# Reading the interface of a minibinder for a Nocardia MarR regulator

The starting design is a 67-residue, three-helix minibinder modelled against a DNA-binding MarR family transcriptional regulator from Nocardia. Every structure and binding effect described here comes from computation, not measurement.

Target sequence: MVTAGRLTRLAGAISDDDLPRAVLRALSVLDEHGDLRVSDFARIDRCSQPAATALIGRLVTDGFATRTKDPHDSRAVVIELTPAGRTRLTEARRAFAATMAPGLAEFDLDRLIRLDTDMNDLLTALRAVARGHQ

Starting binder: SRRRIIEEMERDYRRFLRRARREGDDSPRNRAGVLVFIIFRAAAERDDDDLDEALASLLDIFRTYFV

Co-folded model of the target and the binder:
Amino acid sequence: MVTAGRLTRLAGAISDDDLPRAVLRALSVLDEHGDLRVSDFARIDRCSQPAATALIGRLVTDGFATRTKDPHDSRAVVIELTPAGRTRLTEARRAFAATMAPGLAEFDLDRLIRLDTDMNDLLTALRAVARGHQ
Amino acid sequence: SRRRIIEEMERDYRRFLRRARREGDDSPRNRAGVLVFIIFRAAAERDDDDLDEALASLLDIFRTYFV
């Protein structure tokens, strides 16, 4: 498992973008779930409401999201992804895939899925041996 | 917690994989998504607290780029 530490550092380097990862993740949440109240965003993103408010404030400042009033509750604010935010997310996703693509040229999708399955099956068998050795 | 991160990653991966297997969509994005999960699983098999930050980071990467 020394390799796992090396692979994790490599994955971090590959995912390095101009924007903090938390910002890109927030764009992804809004893209997937559509318009959200701050409390719903905090629940989905698994962060505190103050942290969600700060992150959303940054998205609004950068032009990636807007605050609008909930038409069904004038006391509630709804967060909406802007076209610029959607474009920025799409660009980040394409860049990530393009960076990884040369390293995966000989690993088609089916081969990668089988690799995961075979590794898991082997680990399961070895754990059974370790338990029996005890 | 480590257990929660693992459960969330496996749930998100199952959703991603169902989409990727429908219509046999072999794309650079789908290949990258499976690779990130393979790396995550390999790290999760180590009972090593030094890897908890890496697991959280890999979940964030997966959610950002593939969910």

The binder's second helix lies along the target from Met100 to Arg127, mixing nonpolar contacts with salt bridges. Its third helix meets the target around Arg21 to Ser28 and Ala92 to Phe96, while its first offers charged partners to target Glu32 and Arg46. Each design below is built from the best design so far and compared with it.

## 1. What does p.Ile61Leu/p.Tyr65Trp do?

Prediction: The pair is computed to be strongly unfavorable. In the binder's third helix, Leu61 keeps isoleucine's contact with target Ala11 but loses Arg21. Trp65 retains tyrosine's neighbors, target Ala92, Arg93 and Phe96, and adds Ser15 and Leu24. Broader contact does not ensure a better fit, though neither substitution can be blamed alone.

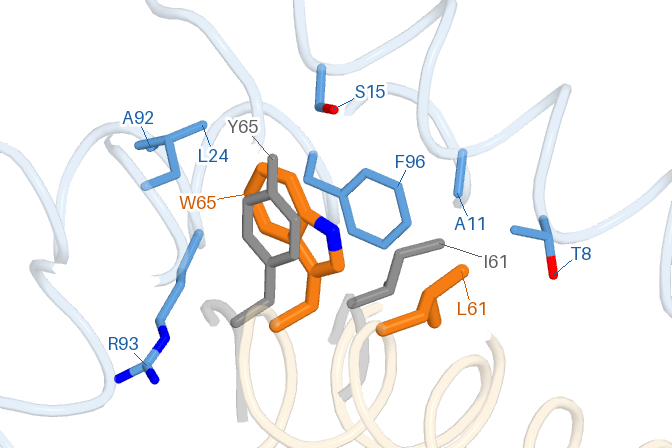
Binder p.Ile61Leu/p.Tyr65Trp near target Ala11, Leu24 and Phe96, with old side chains in gray, new ones in orange and target residues in blue. In every panel, a dashed line is a polar contact in that particular model; the discussion ignores those that don't recur across predictions.

## 2. How does p.Ala43Val fare?

Prediction: Computed binding is essentially unchanged. Binder Ala43, in the second helix, only grazes target Ala4, and valine merely brushes Met1 and Ala4. The position seems too peripheral for the added bulk to matter.

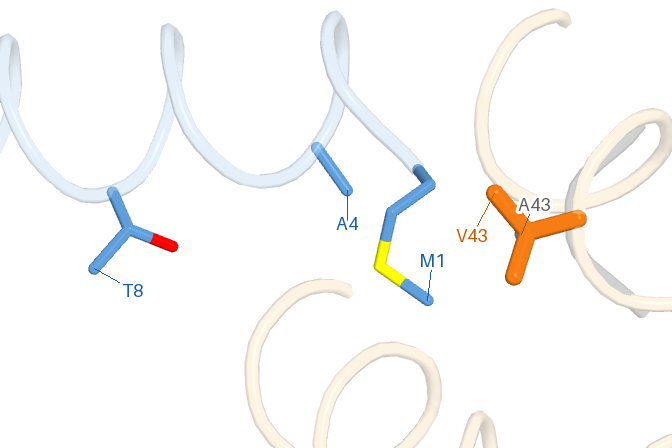
Binder p.Ala43Val with target Met1, Ala4 and Thr8.

## 3. What follows from p.Pro28Glu?

Prediction: The substitution is computed to be neutral. At the start of the binder's second helix, glutamate rests against target Ala101 as proline does. Its charge finds no partner, and the design is set aside.

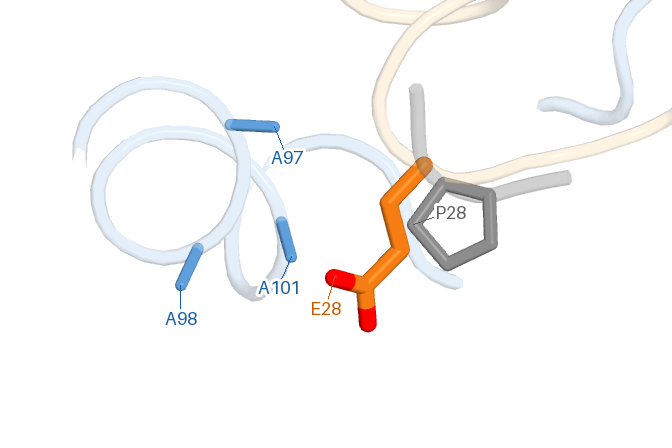
Binder p.Pro28Glu with target Ala97, Ala98 and Ala101.

## 4. What is the effect of p.Glu45Gln/p.Tyr65Trp?

Prediction: This combination is predicted to impair binding severely. Binder Gln45, in the second helix, stays against target Leu123 but replaces the salt bridge to Arg127 with a hydrogen bond. Trp65 again spreads to target Ser15 and Leu24. Its presence in two poor designs casts suspicion on tryptophan without isolating it.

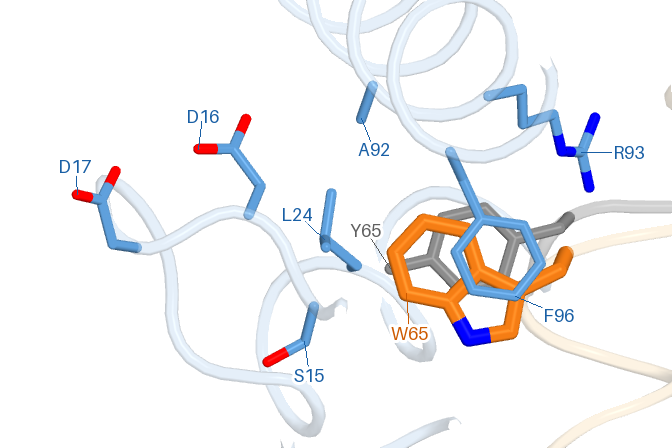
Binder p.Tyr65Trp with target Ser15, Leu24, Arg93 and Phe96.

## 5. How does the interface respond to p.Arg31Lys?

Prediction: Lysine is predicted to impair binding. Binder Arg31, in the second helix, nestles among target Leu104, Phe107, Asp108, Leu109 and Leu112, hydrogen-bonding to the backbone of Leu104 and Ala105. Lysine keeps the charge and most neighbors, but bonds to the backbone of Leu104 and Phe107. Arginine's longer reach and flat guanidinium group probably suit this loop better.

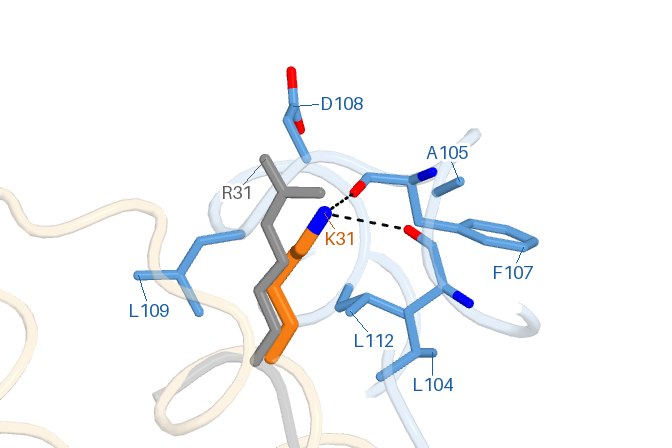
Binder p.Arg31Lys with target Leu104, Ala105, Phe107 and Leu112.

## 6. What happens with p.Arg31His/p.Tyr65Ser?

Prediction: The result is computed to be highly unfavorable. The binder gives up both the arginine that grips the target's Ala105 loop and the aromatic ring beside target Phe96. No reliable bound arrangement emerges, so the new contacts cannot be described or the two effects separated.

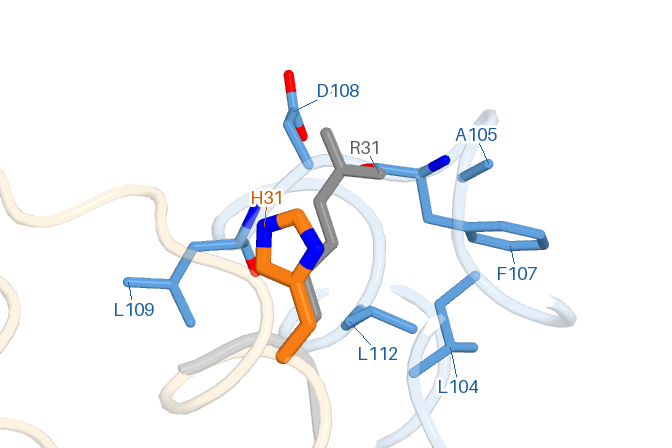
Binder p.Arg31His with target Leu104, Ala105 and Phe107.

## 7. What does p.Phe37Pro change?

Prediction: Proline is computed to be unfavorable. Binder Phe37 leans on target Asp116, whereas proline makes no lasting contact, and binder Arg41 loses its hydrogen bond to target Asn120. Lacking a backbone NH, proline may also distort the second helix.

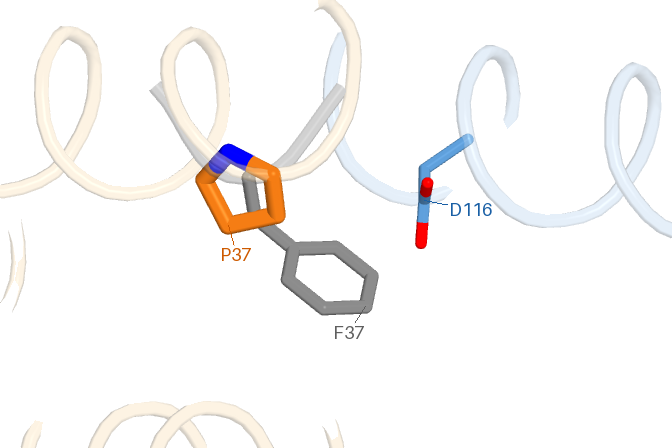
Binder p.Phe37Pro with target Asp116.

## 8. Where does p.Arg41Ile/p.Arg46Glu lead?

Prediction: Together they are predicted to impair binding. Binder Arg41 forms a salt bridge with target Asp116 and a hydrogen bond with Asn120, and isoleucine can make neither. In the binder's following loop, Glu46 settles against target Met1, which arginine only skims. The lost polar contacts are a plausible cause, although position 41 is not tested alone.

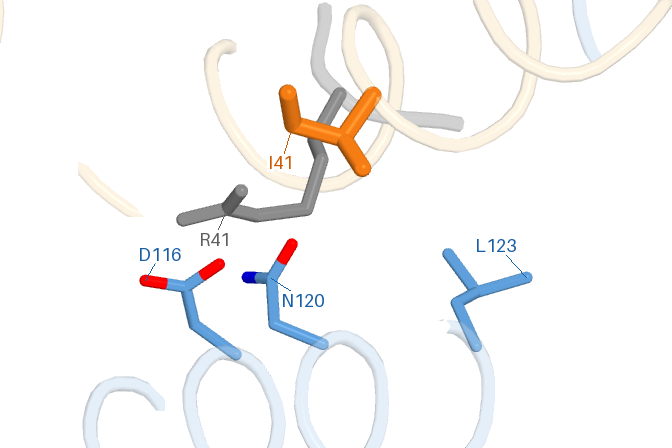
Binder p.Arg41Ile with target Asp116, Asn120 and Leu123.

## 9. What comes of p.Thr64Ile?

Prediction: Isoleucine is predicted to improve binding. In the binder's third helix, Thr64 touches target Leu24 and hydrogen-bonds through its backbone to Arg93. Isoleucine preserves both and also reaches target Arg21 and Arg25. Arginine side chains have greasy stems, which this larger, still beta-branched residue appears to fit well. This becomes the best design so far, and Ile64 is carried forward.

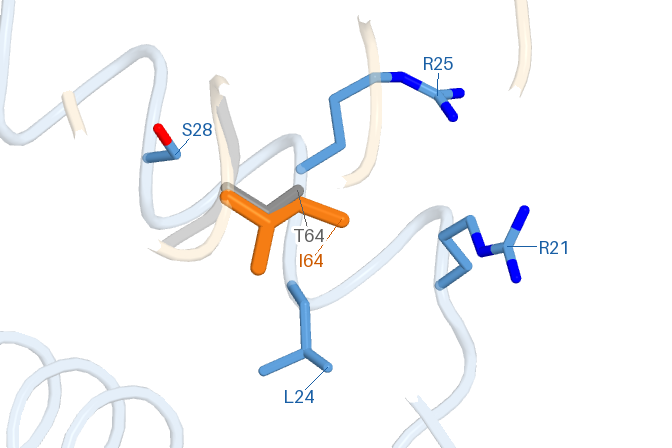
Binder p.Thr64Ile with target Arg21, Leu24 and Arg25.

## 10. How does p.Asp26Glu compare?

Prediction: The substitution is computed to be strongly unfavorable. Asp26, in the loop before the binder's second helix, sits against target Asp108 and Leu109 and hydrogen-bonds to the Leu109 backbone. Glutamate holds none of these contacts, and binder Arg31 loses its bond to target Ala105. One extra methylene seems enough to unsettle this corner.

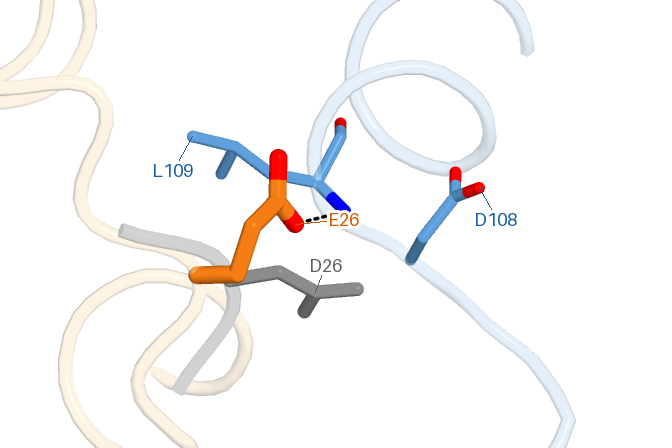
Binder p.Asp26Glu with target Asp108 and Leu109.

## 11. What does p.Ser57Asp/p.Asp60Glu bring?

Prediction: The pair leaves computed binding about the same. In the binder's third helix, Asp57 turns serine's hydrogen bond with target Arg21 into a salt bridge. Glu60 bridges to both target Arg21 and Arg25, where aspartate bridges only to Arg25. The cost of stripping water from these charges may offset their attraction, and neither change is kept.

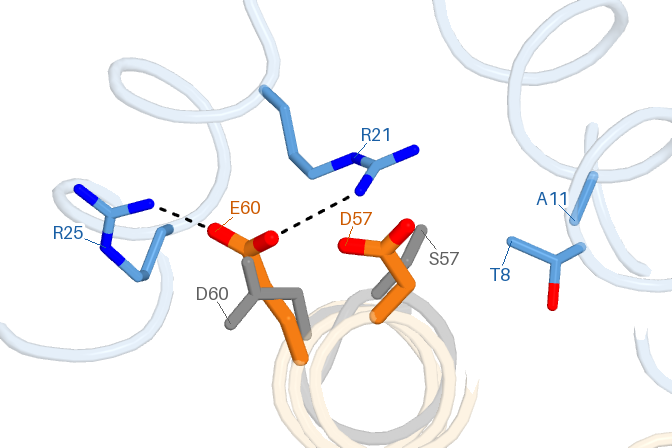
Binder p.Ser57Asp/p.Asp60Glu with target Arg21 and Arg25.

## 12. What does p.Asp60Glu do alone?

Prediction: It is computed to be neutral. Binder Glu60 again adds a salt bridge to target Arg21 while keeping the one to Arg25. Either acid appears adequate beside these flexible arginines, and Asp60 stays.

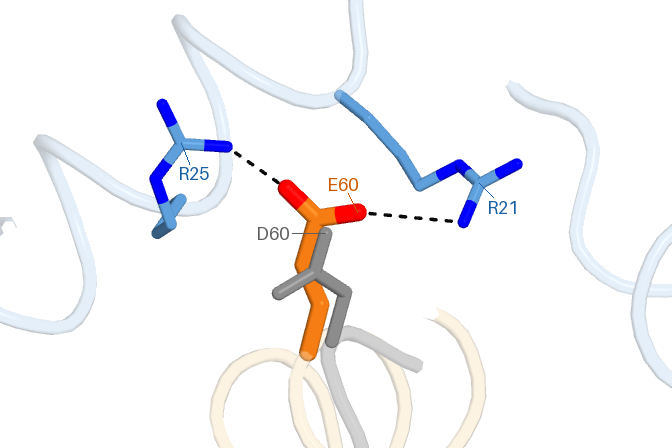
Binder p.Asp60Glu with target Arg21 and Arg25.

## 13. How does p.Ile38Ser/p.Tyr65Arg turn out?

Prediction: These substitutions are predicted to impair binding greatly. Binder Ile38 normally fits against target Leu112, Leu115 and Asp116, and Tyr65 against Ser15, Ala92, Arg93 and Phe96. With both replaced, the complex cannot be modelled with confidence. Losing nonpolar surface on two helices is a likely cause, with each share unknown.

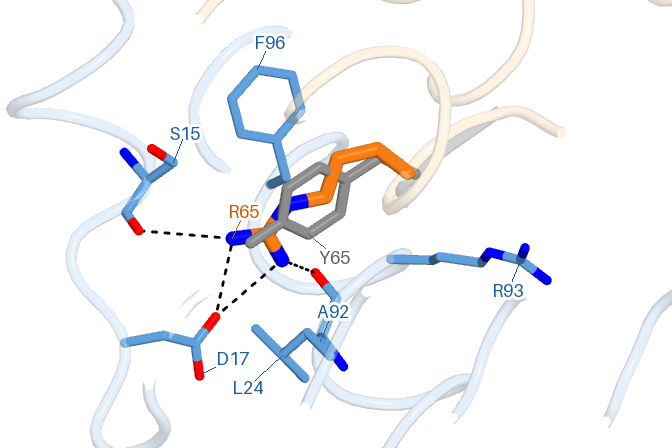
Binder p.Tyr65Arg with target Ser15, Ala92, Arg93 and Phe96.

## 14. What difference does p.Ile64Leu make?

Prediction: Relative to isoleucine, leucine is computed to be unfavorable. It keeps target Leu24, Arg25 and the backbone bond to Arg93, but loses Arg21. Binder Ser57 and Arg63 also lose hydrogen bonds to target Arg21 and Ser28, respectively. Since the two side chains are isomers, shape probably matters here as well as greasiness.

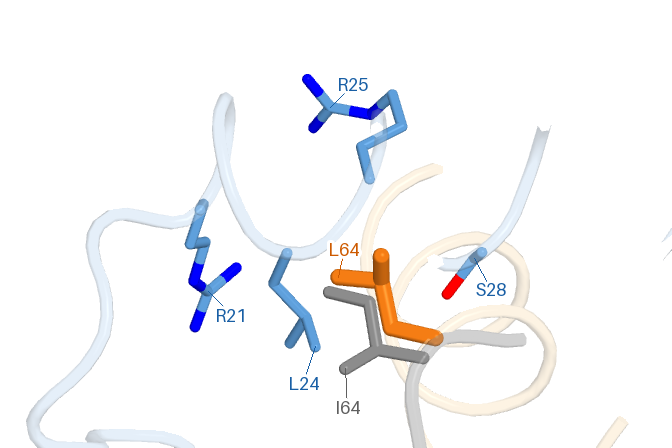
Binder p.Ile64Leu with target Arg21, Leu24, Arg25 and Ser28.

## 15. What results from p.Arg31Gln/p.Asp50Glu?

Prediction: The design is computed to be very unfavorable. Binder Gln31 bonds to the backbone of target Phe107 in place of Leu104 and Ala105. In the binder's third helix, Glu50 loses aspartate's faint contact with target Ala4. Position 31 is the likelier culprit given the lysine result, but this design cannot establish that.

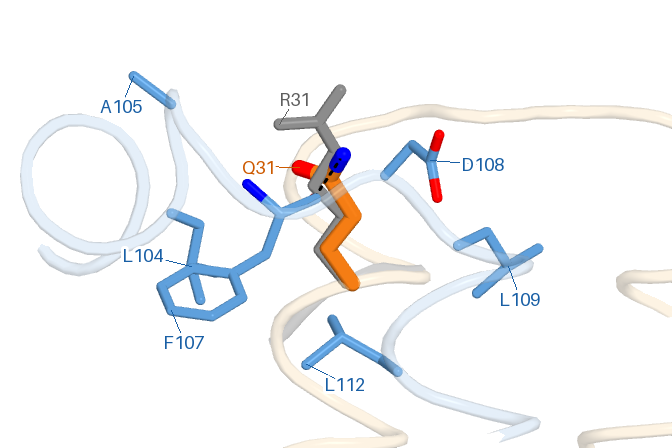
Binder p.Arg31Gln with target Leu104, Ala105 and Phe107.

## 16. What does p.Arg31Ala mean for the interface?

Prediction: Alanine is predicted to impair binding sharply. Its methyl group hardly reaches the target residues that surround arginine, and the hydrogen bonds to target Leu104 and Ala105 disappear. Binder Leu35 also loses target Met100 and Leu104. This single substitution suggests that Arg31 anchors the region.

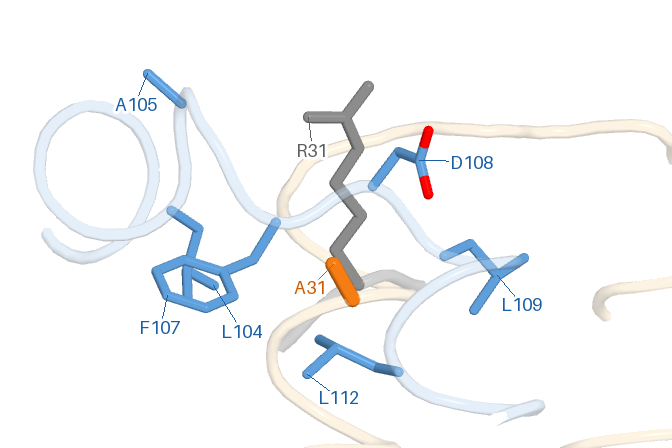
Binder p.Arg31Ala with target Leu104, Ala105, Leu109 and Leu112.

## 17. What is the outcome of p.Leu51Ala/p.Val67Ser?

Prediction: The pair is predicted to improve binding. Ala51 gives up leucine's contacts with target Ala4 and Leu7, while binder Ile39 meets target Leu7, and binder Ala54 and Leu58 meet target Thr8. At the binder's C-terminus, Ser67 hydrogen-bonds to target Glu32, which valine only brushes. Closer seating of the third helix, the new bond or both could explain the gain. Both substitutions are kept.

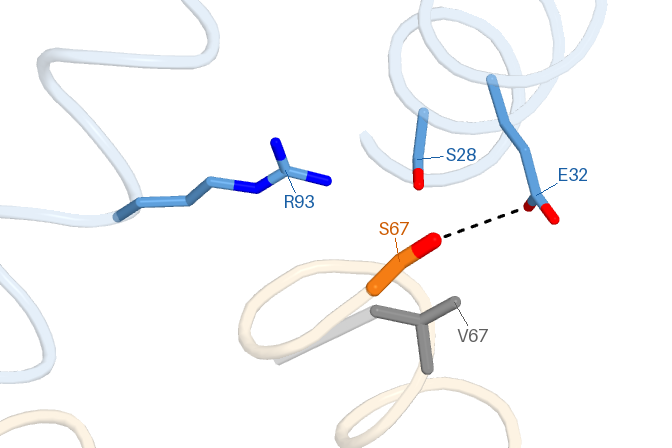
Binder p.Val67Ser with target Ser28, Glu32 and Arg93.

## The resulting design

The best design overall carries p.Leu51Ala/p.Thr64Ile/p.Val67Ser. It is predicted to bind far better than the starting design, and its interface is modelled with confidence.

Final binder: SRRRIIEEMERDYRRFLRRARREGDDSPRNRAGVLVFIIFRAAAERDDDDADEALASLLDIFRIYFS

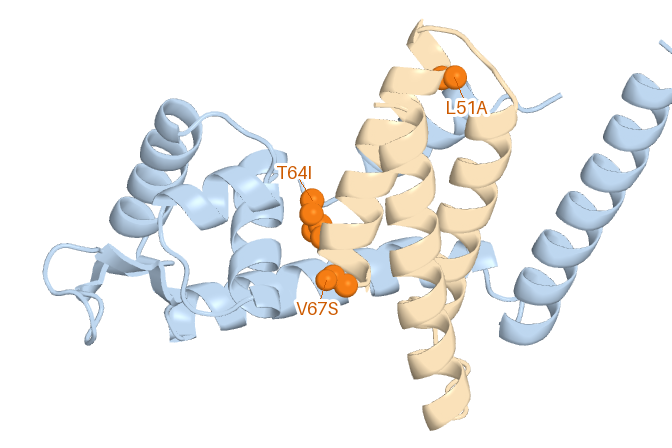
The final complex, with the target in pale blue, the binder in pale orange and side chains that differ from the start as orange spheres.

## What this target wants

The predictions favor a precise fit to the target stretch from Leu104 to Leu112. Binder position 31 needs arginine, with its reach and backbone hydrogen bonds, and position 26 needs the short acid, aspartate. Along the second helix, Phe37 is preferred to proline. Nonpolar Ile38 and the salt-bridging Arg41 and Glu45 also look worth keeping, although they are changed only in pairs.

On the third helix, the predictions favor isoleucine at 64, against target Arg21, Leu24 and Arg25, over threonine or leucine. Tyrosine is the safest choice at 65, since every design replacing it fares much worse, always with a second substitution present. A small residue at 51 and serine at 67 are favored together.

Binder positions 28, 43 and 60 tolerate the substitutions tried, and extra salt bridges to target Arg21 bring no computed benefit. The main things to avoid are proline within the second helix and seemingly conservative swaps at 26, 31 and 64, where exact length and shape appear to count.